# Side-chain replacements in a minibinder against glutathione transferase

Target, glutathione transferase: MITLHHLNQSRSKRIIWLLEELGVDYNIQAYQRDTKTHLAPPELKAIHPLGKSPVIEEDGDVLAESGAITETLIERFAPDKLAPPRDSQDYATYRHWLHFAESSAMVPTLLTIFLSMEPNETQFLSGYAATEMEKVMGYLNQVLDGKTYLVGDKLTGADIMMSFIPELLANLGELSKYPNLARYHQHLSSLPGNQKAAALEAEYDA

Starting binder, 72 residues: SMVRPGQDPFVRAVDRFLDRLIENPDLTEEEAAKKYDYFFGMVLDDAMYERVSEAFLRLREEFLRLFRERHS

Backbone model:
Amino acid sequence: MITLHHLNQSRSKRIIWLLEELGVDYNIQAYQRDTKTHLAPPELKAIHPLGKSPVIEEDGDVLAESGAITETLIERFAPDKLAPPRDSQDYATYRHWLHFAESSAMVPTLLTIFLSMEPNETQFLSGYAATEMEKVMGYLNQVLDGKTYLVGDKLTGADIMMSFIPELLANLGELSKYPNLARYHQHLSSLPGNQKAAALEAEYDA
Amino acid sequence: SMVRPGQDPFVRAVDRFLDRLIENPDLTEEEAAKKYDYFFGMVLDDAMYERVSEAFLRLREEFLRLFRERHS
Repeated sequence: MITLHHLNQSRSKRIIWLLEELGVDYNIQAYQRDTKTHLAPPELKAIHPLGKSPVIEEDGDVLAESGAITETLIERFAPDKLAPPRDSQDYATYRHWLHFAESSAMVPTLLTIFLSMEPNETQFLSGYAATEMEKVMGYLNQVLDGKTYLVGDKLTGADIMMSFIPELLANLGELSKYPNLARYHQHLSSLPGNQKAAALEAEYDA
Repeated sequence: SMVRPGQDPFVRAVDRFLDRLIENPDLTEEEAAKKYDYFFGMVLDDAMYERVSEAFLRLREEFLRLFRERHS
């Protein structure tokens, strides 16, 4: 049985959504951040040396990295449901978006958050972060024109991985600048598996 | 302002997000702190928190102070 090691207030809820879409039996071991430092508890380091979330465990085997977890579990349990056919032209596109979420999209997002906490003026980082945010979000919005999902005409692991991005923009009040992303976010938010994952997150993060 | 926004529109958006939490009359302090912590936690991992903990905690304390002033 798969155990998800879930840290509260993190992107690891995407793996809860994945597990609900797979329809497999799983357990959640939930962890709370320290109330003073906001660091993950040391029990997480006992599972993986970097102490990061999400991490899955099955029969003593540990796998970290949300993209790797997503791809591995889909290949094992739902290769026909949550991914395009391996021999199709869409498979490279699926891999592209699955990795894009934690690479091209995450880097400028992270820099933006660091800059929001930075007390000093920076020489180049704010310019770089602002430009990359506009490029990445504009590109993603353009790609979604006329589309319900990132890849083909069905939900894939790429959408699950990307779902954090329109959620972030909605929280920032910036989502309306990207109408295709806004429609995409509304659609993903309506999916029963995603709604179940949000409810479970609220229960475990309480 | 709690954030130094400069000309970066997304950094300004973070500042506006925090202001919206402060100005929301329907939130308790605990609810506001959870929404604050959720937003930053979506992006920051634990290695990042270790390196930026003073900056994060300073911004968080300023956010809570302003929230209390608005709701007092």

The site centres on a nonpolar helical stretch of the target that includes L110, I113, F114 and M117. Binder helix 1 lies against target S116, M133 and N171 to E174. Helix 2 runs across target I113, F164 and R11, and the following loop and helix 3 reach target R33, H38, L39 and M117.

All complexes described here are computed models, and the binding outcomes are predictions drawn from them, not measurements. Each variant is compared with the template, the best design up to that point, initially the starting binder.

## Helix 2 and its flanking helices

F40S/R58M is a much poorer predicted binder than the template. Binder F40, in helix 2, originally rests against target I113, while R58, in helix 3, hydrogen-bonds to the backbone of target M117. The variant cannot be placed reliably on the target. Serine offers little nonpolar surface and the methionine side chain cannot donate a hydrogen bond, so either replacement could be responsible.

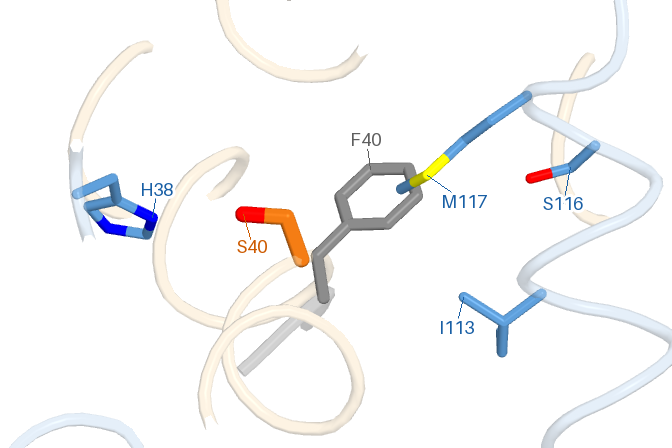
F40S beside target H38, I113, S116 and M117, with the old side chain in gray, the new one in orange and target residues in blue. In every panel, a dashed line is a polar contact in that particular model; some don't hold up in repeat predictions, and the text doesn't count them.

With V43D, predicted affinity is far lower. This helix 2 valine sits against target T109, L110 and I113, and its backbone hydrogen-bonds to target R11. Aspartate gives up these interactions and only grazes target R11 and S53. A charge is probably too costly to bury on this largely nonpolar patch.

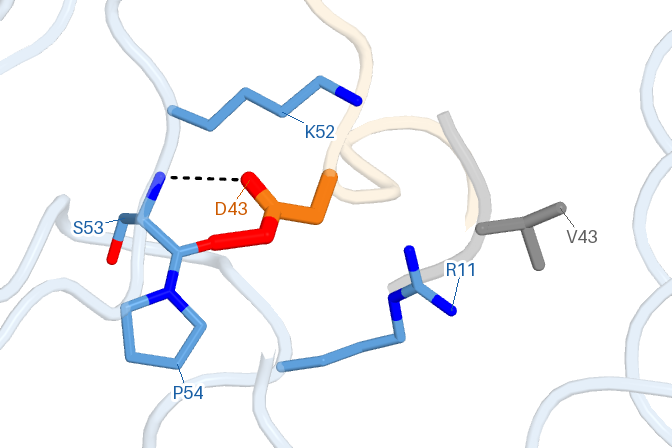
V43D near target R11, K52 and S53, with the old binder overlaid on the new pose.

P9K/D37P also lowers predicted affinity sharply. Binder P9, in helix 1, only skims target A130, and D37, in helix 2, is similarly distant from target Q9 and H38, yet the variant has no dependable modelled position. Such light contacts do not explain the loss. Proline may distort helix 2, although its effect cannot be separated from that of the lysine.

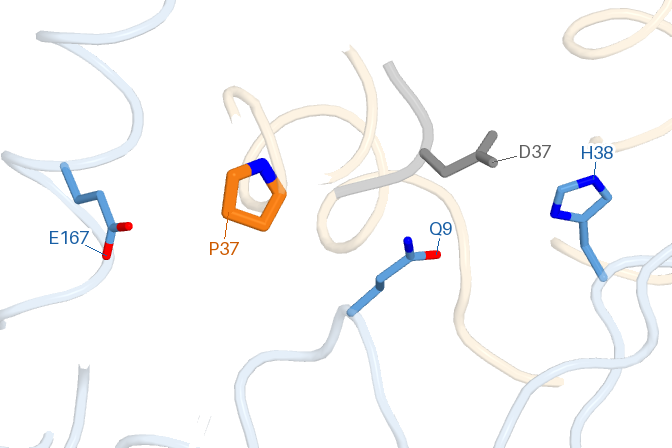
D37P near target Q9, H38 and E167, with the variant overlaid on the earlier design's pose.

## Helix 1 and the loop after helix 2

F10W is a better predicted binder and becomes the template. In helix 1, phenylalanine contacts target M133 and E174. Tryptophan keeps both, extends to target A130, M137, L169, L172 and Y178, and hydrogen-bonds to target E134. The larger ring appears to fill this pocket more completely while supplying an NH donor that phenylalanine lacks.

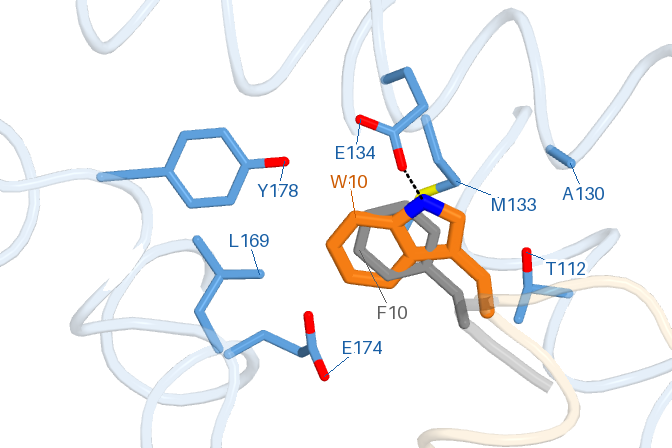
F10W among target M133, E134, L169, E174 and Y178.

Adding D15L/A47M raises predicted affinity, and both replacements pass into the template. Binder D15, in helix 1, has no persistent partner, whereas leucine brushes target S116. In the loop, position 47 trades a marginal contact with target L50 for packing against target H38. Added nonpolar surface or removal of the charge could account for the gain, but neither replacement is tested alone.

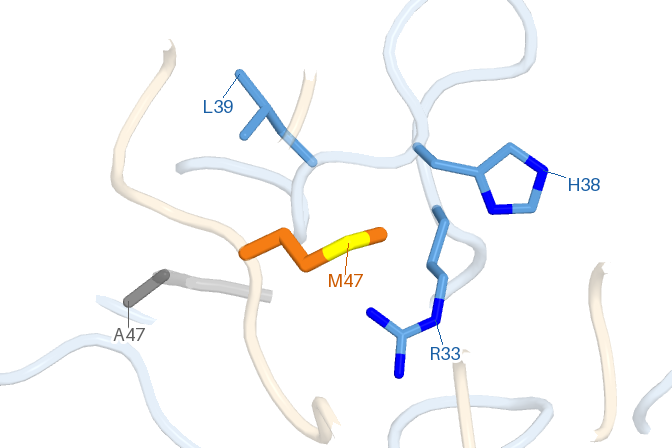
A47M near target R33, H38 and L39, with the old binder overlaid on the new pose.

## Positions facing target F164 and N171

M42L leaves predicted affinity about the same, and the template is retained. The helix 2 methionine lies against target Q9, S10, R11, K13 and F164. Leucine contacts target E167 instead but preserves the backbone hydrogen bond to target R11, suggesting that the exact shape of this nonpolar side chain matters little.

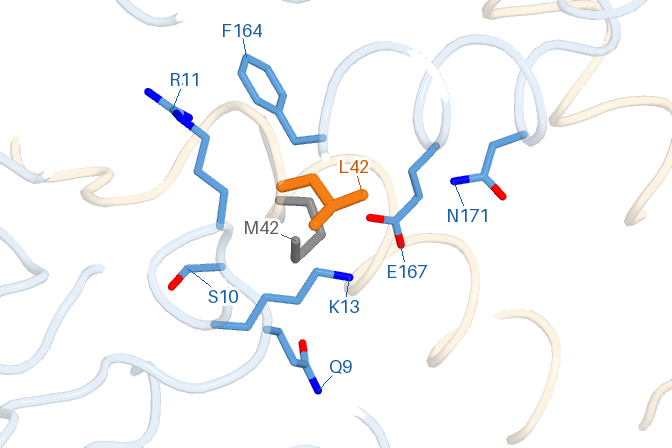
M42L with target Q9, R11, K13, F164 and E167.

R20I gives a far poorer predicted binder. From helix 1, arginine hydrogen-bonds to the backbone of target N171 and L172. The isoleucine side chain cannot do so and scarcely reaches target A170, N171 and G173. Packing is also lost elsewhere, including that of binder V43 against target F164, so the cost may extend beyond the replaced residue.

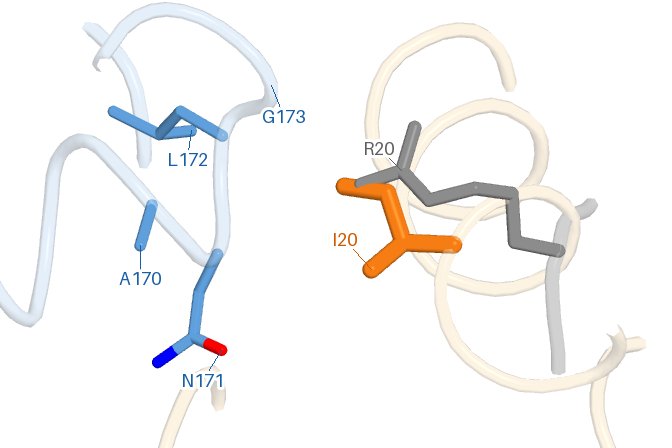
R20I beside target A170, N171, L172 and G173.

For R20Y, predicted affinity is essentially unchanged, and the template keeps arginine. Tyrosine also gives up the hydrogen bonds and makes no lasting target contact. Their loss alone therefore seems insufficient to explain R20I. The β-branched isoleucine may suit this helical position poorly, but the contacts do not settle the matter.

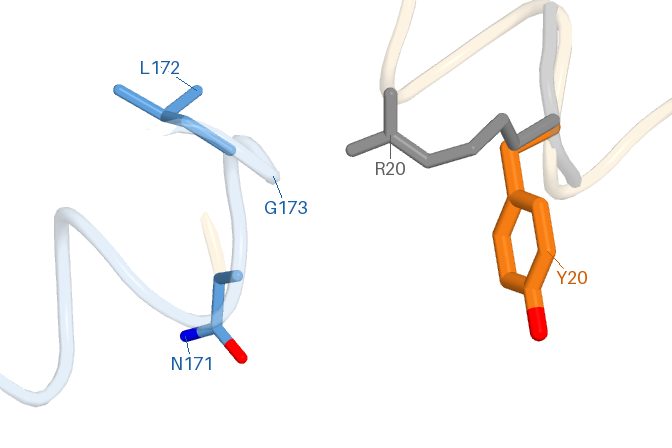
R20Y beside target N171, L172 and G173.

## The loop and helices near target L39 and M117

M47A/Y49T has higher predicted affinity and is carried forward. Position 47 returns to alanine, now against target L110 instead of H38, while threonine at 49, like tyrosine, only grazes target L39. Nearby, binder D46 gains a hydrogen bond to the backbone of target S53, and binder M48 settles against target H38 and L39. The smaller side chains may let the loop seat more favorably, though their individual contributions are unresolved.

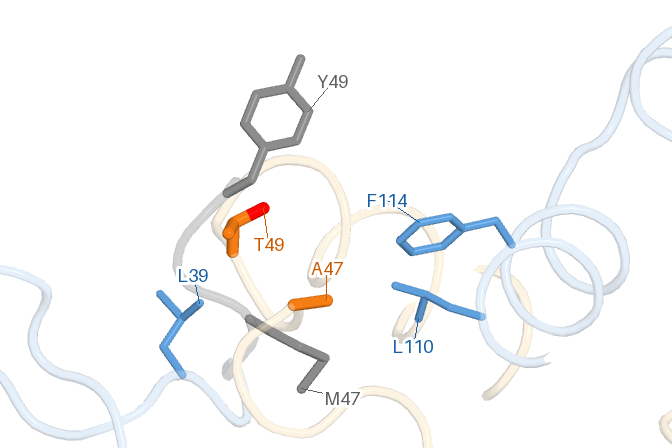
M47A/Y49T near target L39, L110 and F114, with the old binder overlaid on the new pose.

Predicted affinity is much lower for F40A/E50Y. The ring of binder F40 covers target I113 and M117, and alanine holds on to neither. In helix 3, E50 has only a marginal contact with target L39, and tyrosine finds no steady partner. Lost aromatic packing is the likelier cause, consistent with F40S/R58M, but neither variant isolates position 40.

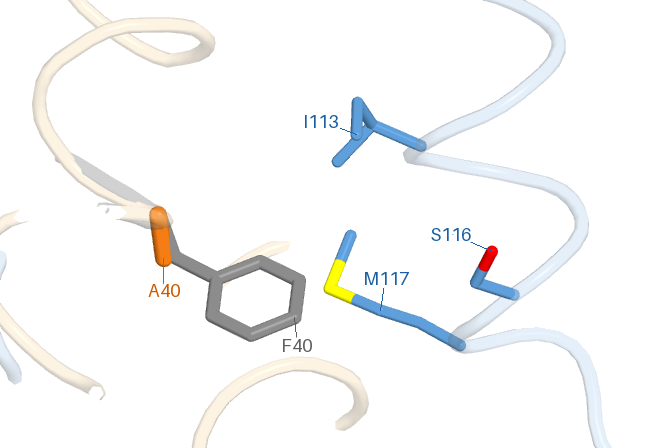
F40A opposite target I113, S116 and M117.

S53W/A55L, in helix 3, is a poorer predicted binder. Serine contacts target L39 and hydrogen-bonds to the backbone of target T37, whereas tryptophan lies against both without that bond. Position 55 meets target M117 as either alanine or leucine. Binder D45 also loses hydrogen bonds to target R11 and R33, so the added bulk may disturb the neighboring loop.

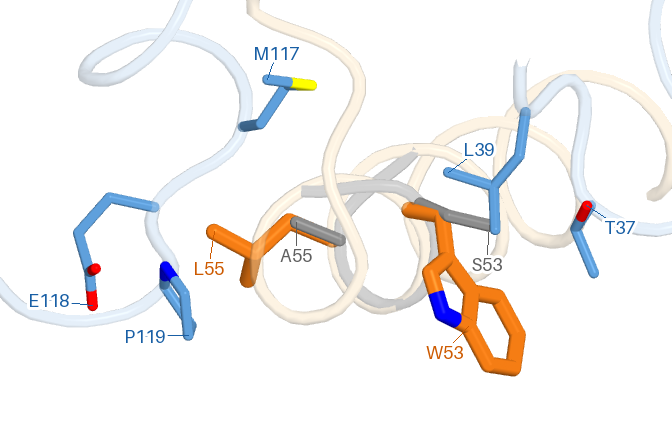
S53W/A55L with target T37, L39 and M117.

## Helices 1 and 2 around target L172

F17L/M42L is a comparable predicted binder and is not adopted. Binder F17, in helix 1, lies at the fringe of target N171 and L172, and leucine remains peripheral. At position 42, leucine here retains most of methionine's contacts and the backbone hydrogen bond to target R11. Both replacements preserve nonpolar character, which probably explains the tolerance.

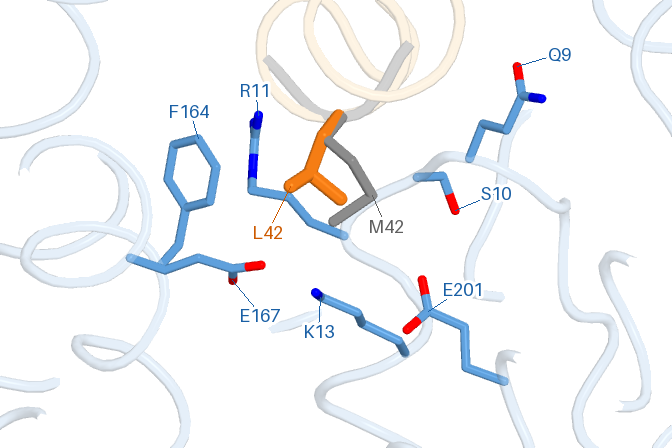
M42L with target S10, R11, K13 and F164.

V14Q makes predicted affinity far lower. The helix 1 valine fits between target I113, S116 and L172. Glutamine keeps those neighbors and adds hydrogen bonds to target T112 and S116, while binder F40 loses contact with target M117. The new bonds apparently do not repay the cost of placing a longer, polar side chain in a space suited to valine.

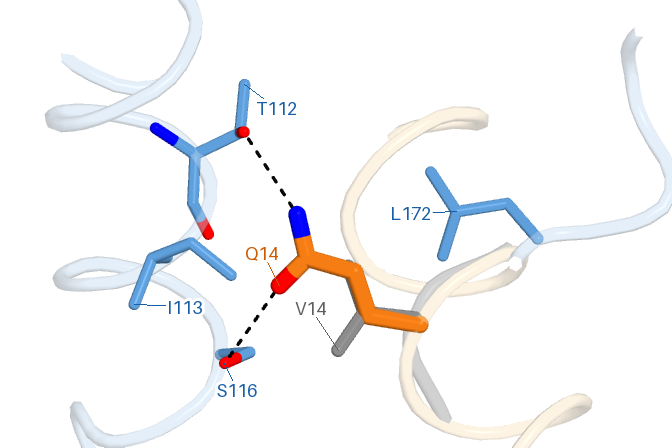
V14Q among target T112, I113, S116 and L172.

P5E/F39L brings no clear change in predicted affinity, so the template stands. Loop position 5 has no stable target contact with either residue. In helix 2, leucine at 39 loses phenylalanine's contact with target I113 but still meets L168, N171 and L172. An aromatic ring thus seems dispensable here when a nonpolar side chain remains.

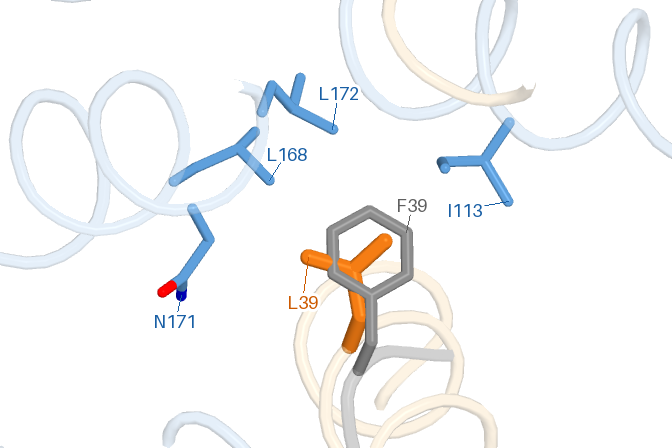
F39L with target I113, L168, N171 and L172.

## Alanines facing target L110 and M117

A47G/A55V is a poorer predicted binder than the template. Glycine removes the loop methyl group that touches target L110, while valine at 55 maintains contact with target M117. Lost packing, a more flexible loop or valine's lower helix propensity could each contribute, and this pair does not distinguish them.

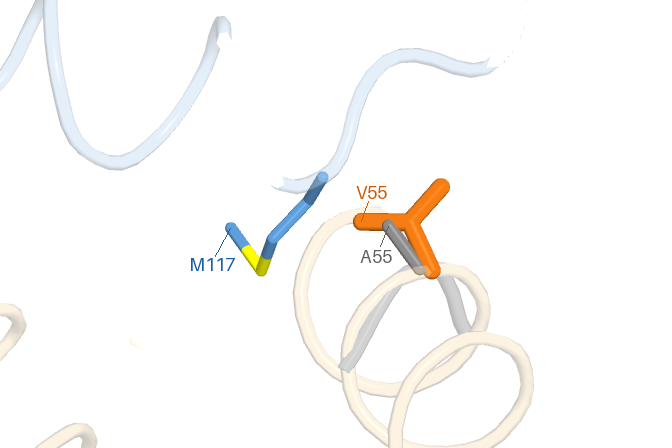
A55V beside target M117.

## The complete interface

The best design overall carries F10W/D15L/Y49T and is a much better predicted binder than the starting design, with a confidently modelled interface.

Final binder: SMVRPGQDPWVRAVLRFLDRLIENPDLTEEEAAKKYDYFFGMVLDDAMTERVSEAFLRLREEFLRLFRERHS

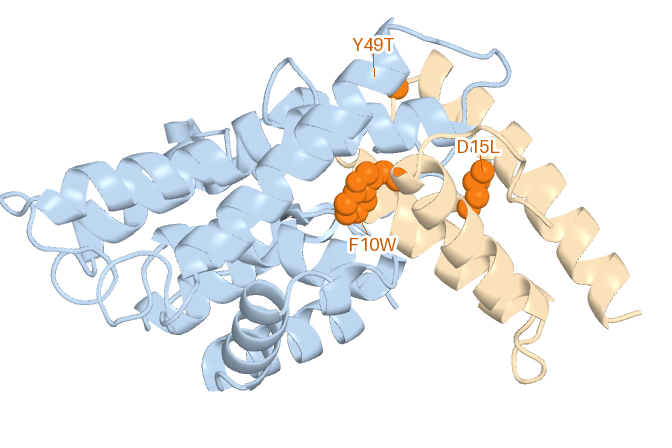
The final complex, with the target in pale blue, the binder in pale orange and side chains that differ from the start as orange spheres.

The predictions favor a nonpolar binder face over target I113, M117 and L172. The clearest preferences, from single replacements, are tryptophan at binder position 10, in the pocket by target M133 and E134, and compact nonpolar valines at 14 and 43. Paired replacements also support an aromatic F40 and small residues at 47, 49, 53 and 55, namely alanine, threonine, serine and alanine.

Binder positions 17, 39 and 42 tolerate leucine, and position 20 accepts arginine or tyrosine but not isoleucine. Polar contacts surround this core in the model, including binder R16 with target E174, binder Y38 with target K13 and E201, and binder D45 with target R11, although none of these is tested by replacement.

The predictions disfavor polar or charged side chains at 14 and 43, even where new hydrogen bonds form. With less certainty, they also argue against shrinking F40, placing proline within helix 2, using glycine at 47 and adding bulk at 53 and 55.